# Side-chain swaps in an antibody Fv against a precorrin-2 dehydrogenase family protein

Target sequence: MNPFPIILNIRDKKFLVIGGGKVATEKIKRLLIFTKNITILSPDLTSELKEIVDKEHLTYISQKYAPELISDYDIIIVAVNDIELQKKIYQYAKKITSYVTL

Starting Fv: VH: EVQLVESGGGLVKPGGSLRLSCAASGFDFDEELMNWVRQAPGKGLEWVGRILDDDIGEPTDYAAPVKGRFTISRDDSKNTLYLQMNSLKSEDTAVYYCTTFAYPDGSGGLVQYWGQGTLVTVSS VL: QSVLTQPPSVSGAPGQRVTISCTGSSSNKEIFHSVYWYQQLPGTAPKLIIYGKNKRQSGVPDRFSASKSGPSASLAITGLQAEDEADYYCQSFEFGDGFTKVFGTGTKVTVL

Backbone model:
Amino acid sequence: MNPFPIILNIRDKKFLVIGGGKVATEKIKRLLIFTKNITILSPDLTSELKEIVDKEHLTYISQKYAPELISDYDIIIVAVNDIELQKKIYQYAKKITSYVTL
Amino acid sequence: EVQLVESGGGLVKPGGSLRLSCAASGFDFDEELMNWVRQAPGKGLEWVGRILDDDIGEPTDYAAPVKGRFTISRDDSKNTLYLQMNSLKSEDTAVYYCTTFAYPDGSGGLVQYWGQGTLVTVSS
Amino acid sequence: QSVLTQPPSVSGAPGQRVTISCTGSSSNKEIFHSVYWYQQLPGTAPKLIIYGKNKRQSGVPDRFSASKSGPSASLAITGLQAEDEADYYCQSFEFGDGFTKVFGTGTKVTVL
Repeated sequence: MNPFPIILNIRDKKFLVIGGGKVATEKIKRLLIFTKNITILSPDLTSELKEIVDKEHLTYISQKYAPELISDYDIIIVAVNDIELQKKIYQYAKKITSYVTL
Repeated sequence: EVQLVESGGGLVKPGGSLRLSCAASGFDFDEELMNWVRQAPGKGLEWVGRILDDDIGEPTDYAAPVKGRFTISRDDSKNTLYLQMNSLKSEDTAVYYCTTFAYPDGSGGLVQYWGQGTLVTVSS
Repeated sequence: QSVLTQPPSVSGAPGQRVTISCTGSSSNKEIFHSVYWYQQLPGTAPKLIIYGKNKRQSGVPDRFSASKSGPSASLAITGLQAEDEADYYCQSFEFGDGFTKVFGTGTKVTVL
């Protein structure tokens, strides 16, 4: 399947970022160009991401994976380092919401 | 059609043990996270715990009153959820329900399925 | 563990509007976006009626709606009917030393 780029209006969209490592940090830095409606779900964060959360007043949930939260968000960004966990979260999120990205 | 059928309830003395089963059918059980919820007679609902699916190691979480005493497990080959209850106390007397979390309803929404419940009575 | 407090009972005549509040304890924790509402008819298992922000499960009439503001959530039933007489529970998540689900104390709705 070939990807097709689209342009989304995300003004009112709620983002859930699953992960708090280096990958999550970089994705959040790019996302912040467009929105601050971001919630981060991860047991811990990099030092850089902790500073970003404090500076930008982002919502941080310091917990392990809680798939029950997924249904409350419009866009799910899966940014964990464990490939098997990443695939499972991706598959589950696609089942219950309309937009999930890696 | 989705069905969840609890069994294994009964009368047990304090300090005893009991194992509940929840037989599931009509959906992809191996892909769903499952919960146990209980209700003491004439009282409100209380969450007992949950188990995630096998592909991520079946991690569990428990309510504080049952942590260390209750164990949730699943057997995906039998489409069955289990609740092992040890060191039972009188305050564990309740109807125990198994539930799904959120299942697609085929129309862009979500539905949550519940069993009929099984009664556990802990009494001397 | 936190408690979600609901009024023990509310009542209304057929056709009226009733509301059921659901309020977090005096902790600094807020109810997040995950407030679920359940209906339990006498002698039956609970049924999910509202999930997400204000999404009704299939088959739930549009006279049921929910809202959330800060530490409080509310379920509204308009056009109250006899079949609405039941117990109602809110449910949210708590993040302390682990993940937990918390149910509200429950509200009996009586149709006069």

The target was a precorrin-2 dehydrogenase/sirohydrochlorin ferrochelatase family protein from *Sulfurihydrogenibium azorense*, possibly a single domain of it. The site ran from Ile61 on a strand, through a loop and the helical Pro67, Glu68 and Leu69, to Ser71 and Asp72. It also included a helix bearing Lys88, Tyr92, Lys95 and Ile96.

Antibody residues are marked HC (heavy chain) or LC (light chain) and numbered sequentially along each chain; unmarked residues belong to the target. All structures and binding effects were computed, not measured. Each candidate was compared with its parent, the best design up to that point.

## HC R50P, HC I56L and LC G98V

Together, HC R50P, HC I56L and LC G98V were predicted to diminish binding sharply. In the parent, HC Arg50 formed a salt bridge with Glu68, HC Ile56 rested against Tyr65 and Leu85, and LC Gly98 grazed Gln63. The candidate could not be placed reliably on the target, and no single swap could be blamed.

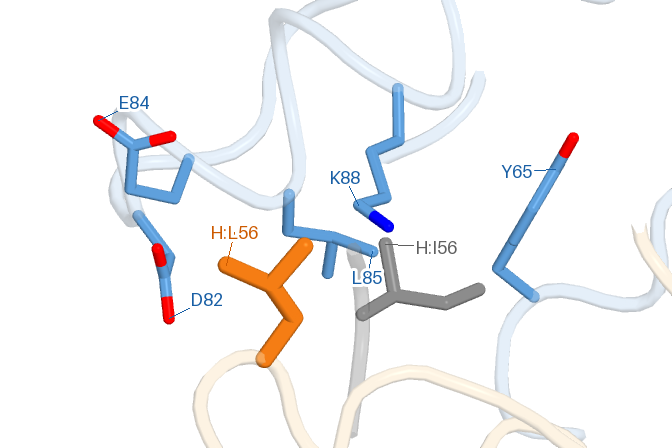
HC I56L near Tyr65, Leu85 and Lys88, with the old side chain gray, the new one orange and target residues blue. Dashes in these pictures mark polar contacts in a single prediction; a bond that most other predictions lack is treated as absent in the text.

## HC F101Y, LC G52S and LC G96F

Predicted binding was essentially unchanged by HC F101Y, LC G52S and LC G96F. HC Tyr101 kept the ring contact with Glu68, added a hydrogen bond to it and reached Pro67. LC Ser52 only brushed Ser71, LC Phe96 found no stable partner, and HC Leu110 left Ile96. Gains and losses may have cancelled, and the parent was retained.

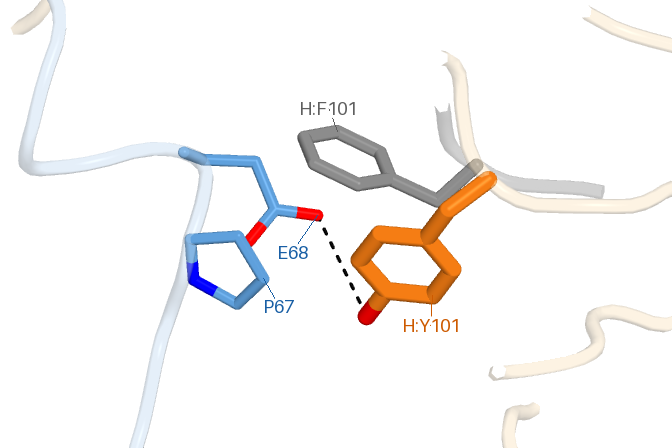
HC F101Y beside Pro67 and Glu68, with the old binder superposed on the new pose.

## HC R50S

On its own, HC R50S was predicted to diminish binding. Serine is too short and lacks the charge to replace the salt bridge to Glu68, and no reliable pose emerged. That charge pair probably helped anchor the starting Fv.

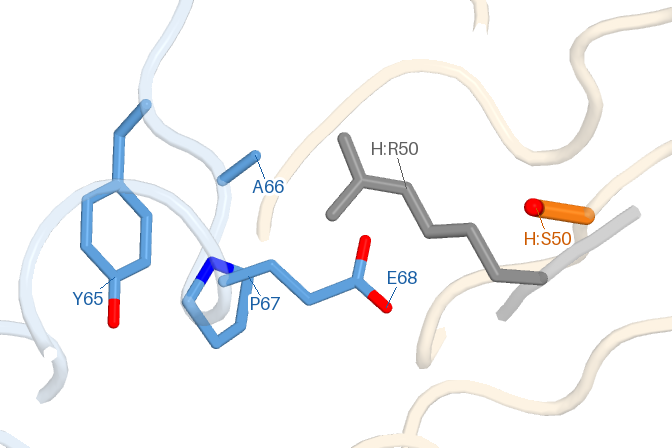
HC R50S near Pro67 and Glu68.

## HC R50V, LC F32H and LC K53H

A steep fall in predicted binding followed HC R50V, LC F32H and LC K53H. The complex was again uncertain. Neither LC residue had held a steady contact, so removal of the arginine opposite Glu68 was the likeliest cause.

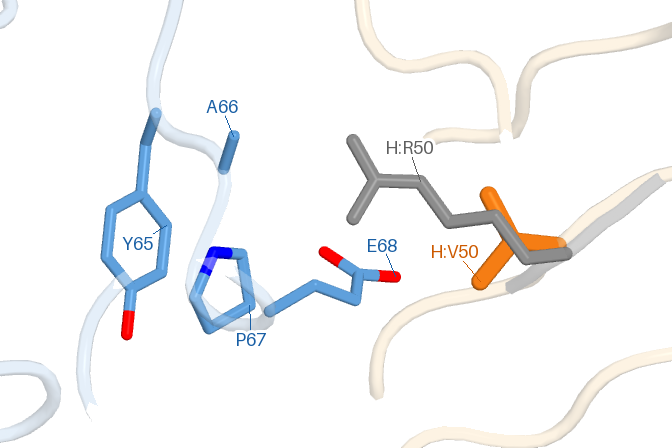
HC R50V near Pro67 and Glu68, with the variant superposed on the earlier pose.

## HC Y103F, HC D105E and HC L110M

The CDR-H3 swaps HC Y103F, D105E and L110M were predicted to boost binding, and this candidate became the parent. HC Phe103 settled against Tyr92 and Lys95, where tyrosine had made no lasting contact. Without its hydroxyl, the ring may have better suited these aromatic and aliphatic surfaces. HC Glu105 and HC Met110 had no steady partners, and the HC Pro104 contact with Lys95 lapsed. Elsewhere, HC Glu31, LC Lys53 and LC Lys55 gained polar links to Lys88, Asp74 and Ile96, respectively. No swap was isolated as the cause.

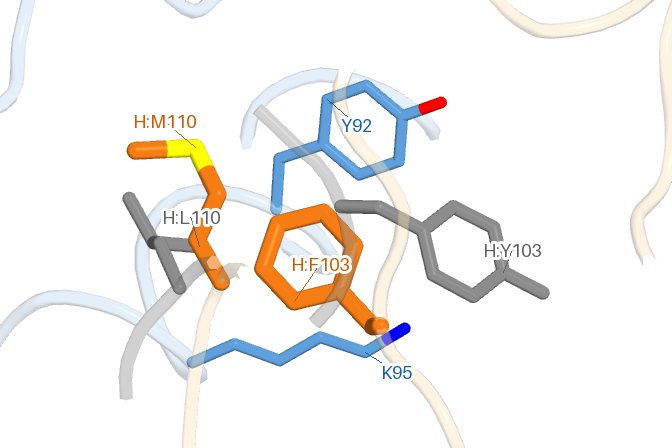
HC Y103F and HC L110M with Tyr92 and Lys95, the old binder superposed on the new pose.

## HC F101L, LC G52V and LC F99M

Combining HC F101L, LC G52V and LC F99M was predicted to diminish binding greatly. Yet HC Leu101 reached Pro67, Glu68 and Tyr92, LC Val52 met Ser71, and LC Met99 kept Leu69 while trading Gln63 for Ala66 and Glu68. The new packing apparently did not offset losses elsewhere, including the hydrogen bonds from HC Glu31 to Lys88 and from LC Tyr36 to Glu68.

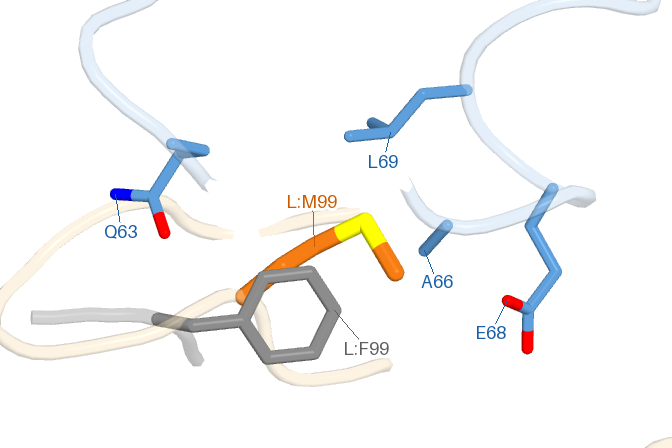
LC F99M among Gln63, Ala66, Glu68 and Leu69.

## LC G52I

LC G52I alone caused a large drop in predicted binding. The CDR-L2 glycine had lain at the edge of Ser71 and Asp72; isoleucine merely skimmed Asp72, and HC Asp55 stopped packing against Lys88. These small contact changes hardly explained the result, although a branched side chain may have strained the loop.

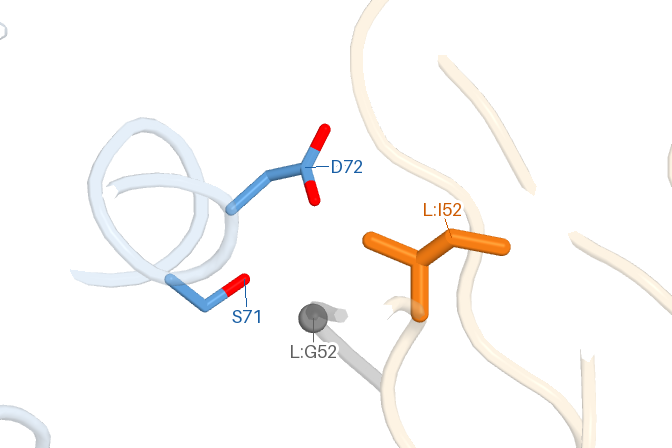
LC G52I beside Ser71 and Asp72.

## HC I56F, LC F32I and LC S34Q

With HC I56F, LC F32I and LC S34Q, predicted binding stayed about level. HC Phe56 extended from Tyr65 to Leu85 and Lys88, while LC Gln34 hydrogen-bonded to the backbone of Leu69, Ser71 and Asp72, a stretch the serine had scarcely reached. LC Ile32 remained unengaged, and LC His33 lost Ile61. Despite its richer interface, the candidate did not replace the parent.

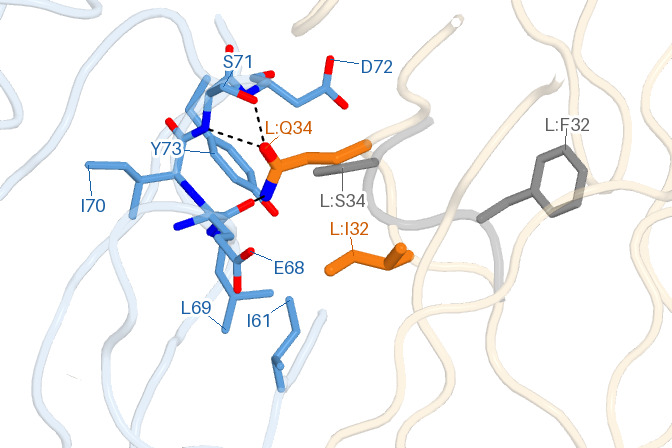
LC S34Q and LC F32I near Ile61, Leu69, Ser71 and Asp72.

## HC I56R, LC S34K and LC Y51L

The set HC I56R, LC S34K and LC Y51L was predicted to diminish binding. HC Arg56 and LC Lys34 gained hydrogen bonds to the backbones of Tyr65 and Ser71, respectively, while LC Leu51 remained peripheral. However, the salt bridges from LC Lys53 to Asp74 and from LC Lys68 to Asp72 disappeared. The added lysine may have disturbed existing charge pairs.

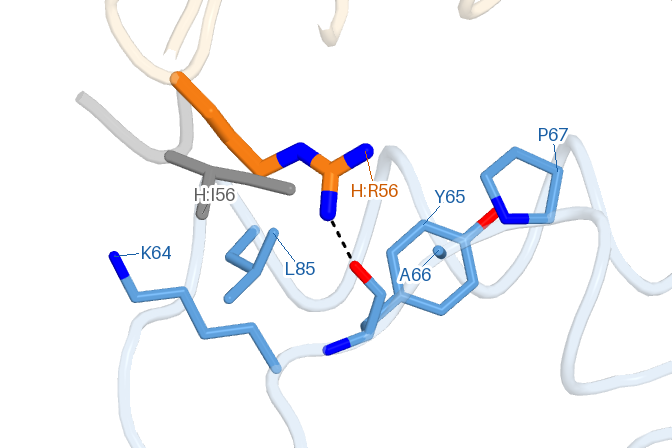
HC I56R near Lys64, Tyr65 and Leu85.

## HC L33I and LC Y36F

Pairing HC L33I with LC Y36F was predicted to boost binding, and both were carried forward. HC Ile33 contacted Ala66 instead of Pro67 and Glu68. LC Phe36 lay against Glu68, giving up the tyrosine's hydrogen bonds to Ser71 and the Glu68 backbone. HC Leu52 gained Lys64 and HC Phe103 gained Pro67, while HC Asp55 released Lys88. A better nonpolar fit may have outweighed the lost polar contacts.

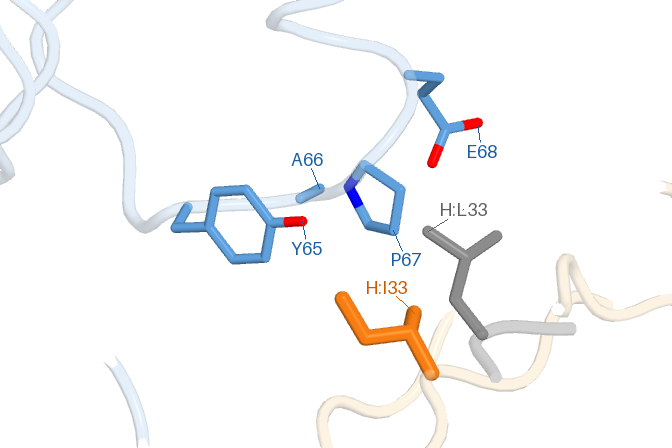
HC L33I near Ala66, Pro67 and Glu68.

## HC G108R

HC G108R raised predicted binding further and supplied the next parent. Like the glycine, the arginine made only marginal contact with Lys95. However, the neighboring HC Ser107 and HC Gly109 now hydrogen-bonded to Lys95, the latter backbone to backbone, and HC Glu32 met Tyr92. The benefit was probably indirect, arising from a more favorable CDR-H3 conformation.

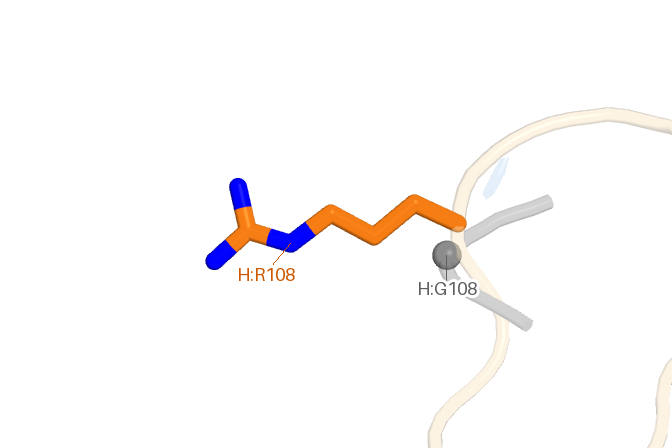
HC G108R, with no target residue close enough to be drawn.

## LC G98P

Binding was predicted to diminish with LC G98P. The CDR-L3 glycine had made a backbone hydrogen bond to Gln63, which was lost with proline, a rigid residue lacking an amide hydrogen. LC Gly96 took over a bond to Gln63, but the HC Glu31 salt bridge to Lys88 also broke.

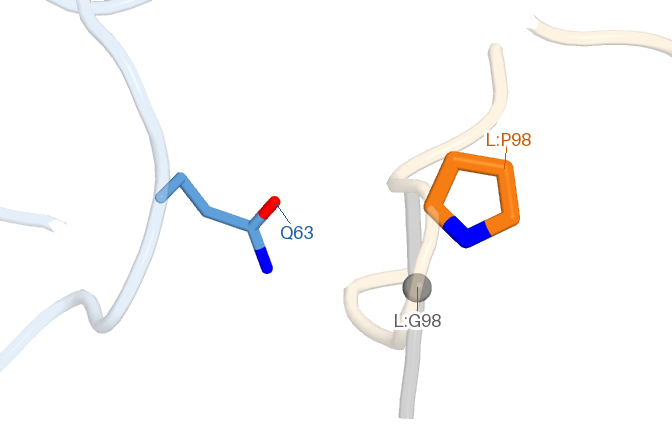
LC G98P beside Gln63.

## HC D54E, HC S107D and HC G109V

Introducing HC D54E, S107D and G109V was predicted to diminish binding severely. Position 54 stayed unengaged, while the other swapped positions lost their hydrogen bonds to Lys95. The pose shifted, breaking the links from HC Glu31 to Lys88 and from HC Glu32 to Tyr92. Even an acidic side chain failed to engage Lys95, suggesting that loop geometry mattered more than charge here.

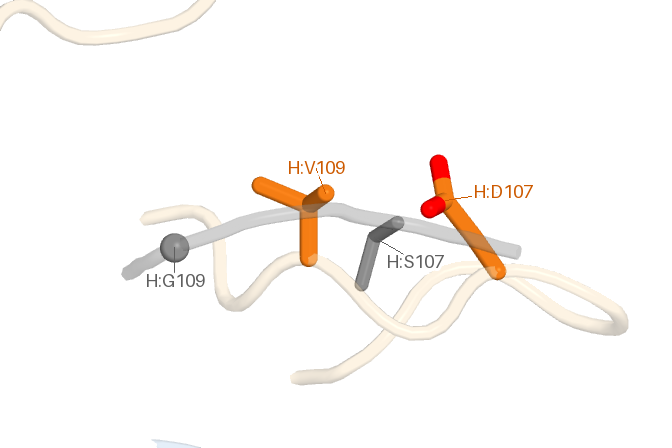
HC S107D and HC G109V, with the old binder superposed on the new pose and no target residue close enough to be drawn.

## HC E31K and LC K101P

Predicted binding fell heavily with HC E31K and LC K101P. The first put a like charge opposite Lys88, and the second removed a salt bridge to Glu68. No dependable pose remained, and either swap could have been responsible.

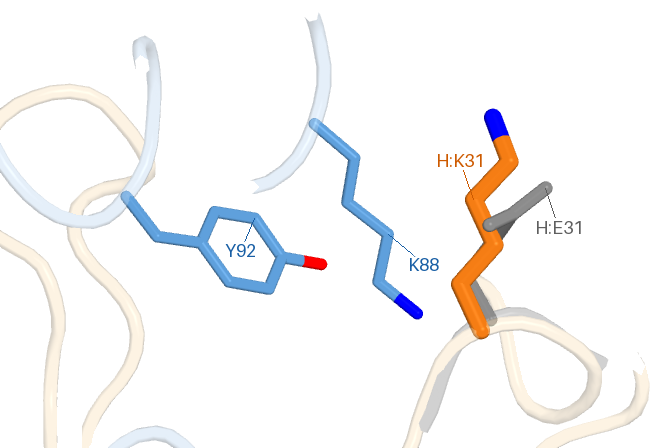
HC E31K near Lys88 and Tyr92, with the variant superposed on the earlier pose.

## LC G52N

The single swap LC G52N was predicted to diminish binding markedly. Asparagine hydrogen-bonded to Ser71 and pressed against Asp72, but LC Lys53 and LC Lys55 lost their bonds to that segment, and HC Ser107 lost Lys95. Since valine and isoleucine had also fared badly, whereas the serine candidate held level, size seemed more important than polarity.

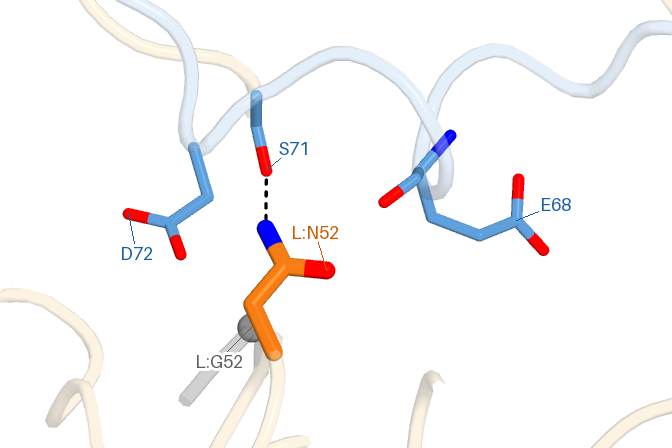
LC G52N near Ser71 and Asp72, with the old binder superposed on the new pose.

## HC G109F and LC K101R

For HC G109F with LC K101R, the prediction was much weaker binding. LC Arg101 preserved the salt bridge to Glu68. HC Phe109, however, lost the backbone bond to Lys95, as did HC Pro104, and packing at Tyr92 and Pro67 loosened. As with valine, replacing HC Gly109 was the likelier culprit, although it was never tested alone.

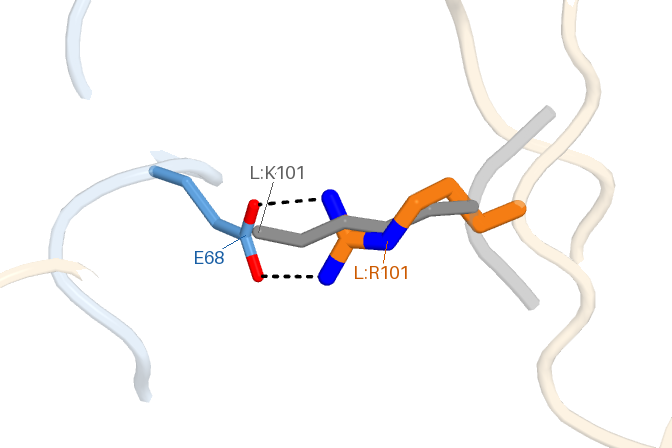
LC K101R beside Glu68.

## What the target wants from a binder

The best design carried HC L33I, Y103F, D105E, G108R and L110M, together with LC Y36F. It was predicted to bind far better than the starting Fv, with a confidently modelled interface.

Final Fv: VH: EVQLVESGGGLVKPGGSLRLSCAASGFDFDEEIMNWVRQAPGKGLEWVGRILDDDIGEPTDYAAPVKGRFTISRDDSKNTLYLQMNSLKSEDTAVYYCTTFAFPEGSRGMVQYWGQGTLVTVSS VL: QSVLTQPPSVSGAPGQRVTISCTGSSSNKEIFHSVFWYQQLPGTAPKLIIYGKNKRQSGVPDRFSASKSGPSASLAITGLQAEDEADYYCQSFEFGDGFTKVFGTGTKVTVL

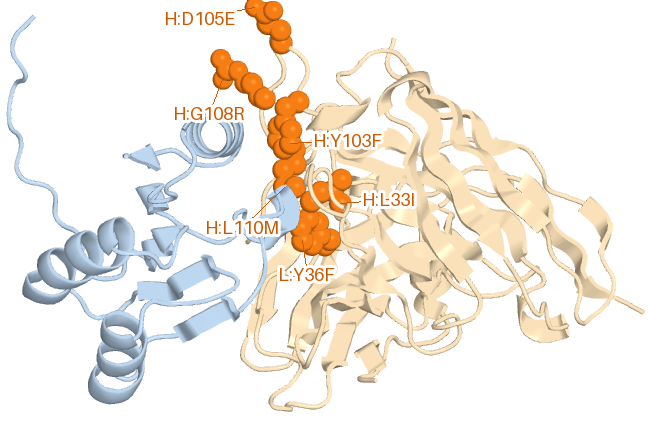
The final complex, with the target pale blue, the binder pale orange and side chains that differ from the start as orange spheres.

The predictions favored complementary charges: LC Lys101 opposite Glu68, LC Lys68 opposite Asp72, and HC Glu31 and HC Asp53 opposite Lys88. Every candidate lacking HC Arg50 fared worse, although its salt bridge was not among the final contacts.

Nonpolar side chains were favored across the middle of the site. HC Phe103 covered Pro67, Tyr92, Lys95 and Ile96, supported by HC Met110, and HC Ile33 met Ala66. HC Phe101 and LC Phe36, Phe93, Phe95 and Phe99 together covered Ile61, Gln63, Glu68 and Leu69.

The models also favored CDR-H3 hydrogen bonds to Lys95, apparently helped by HC Arg108, along with glycine at HC 109 and LC 98 and a very small residue at LC 52. They argued against enlarging these tight positions, removing the charged anchors, or adding contacts at the expense of established ones.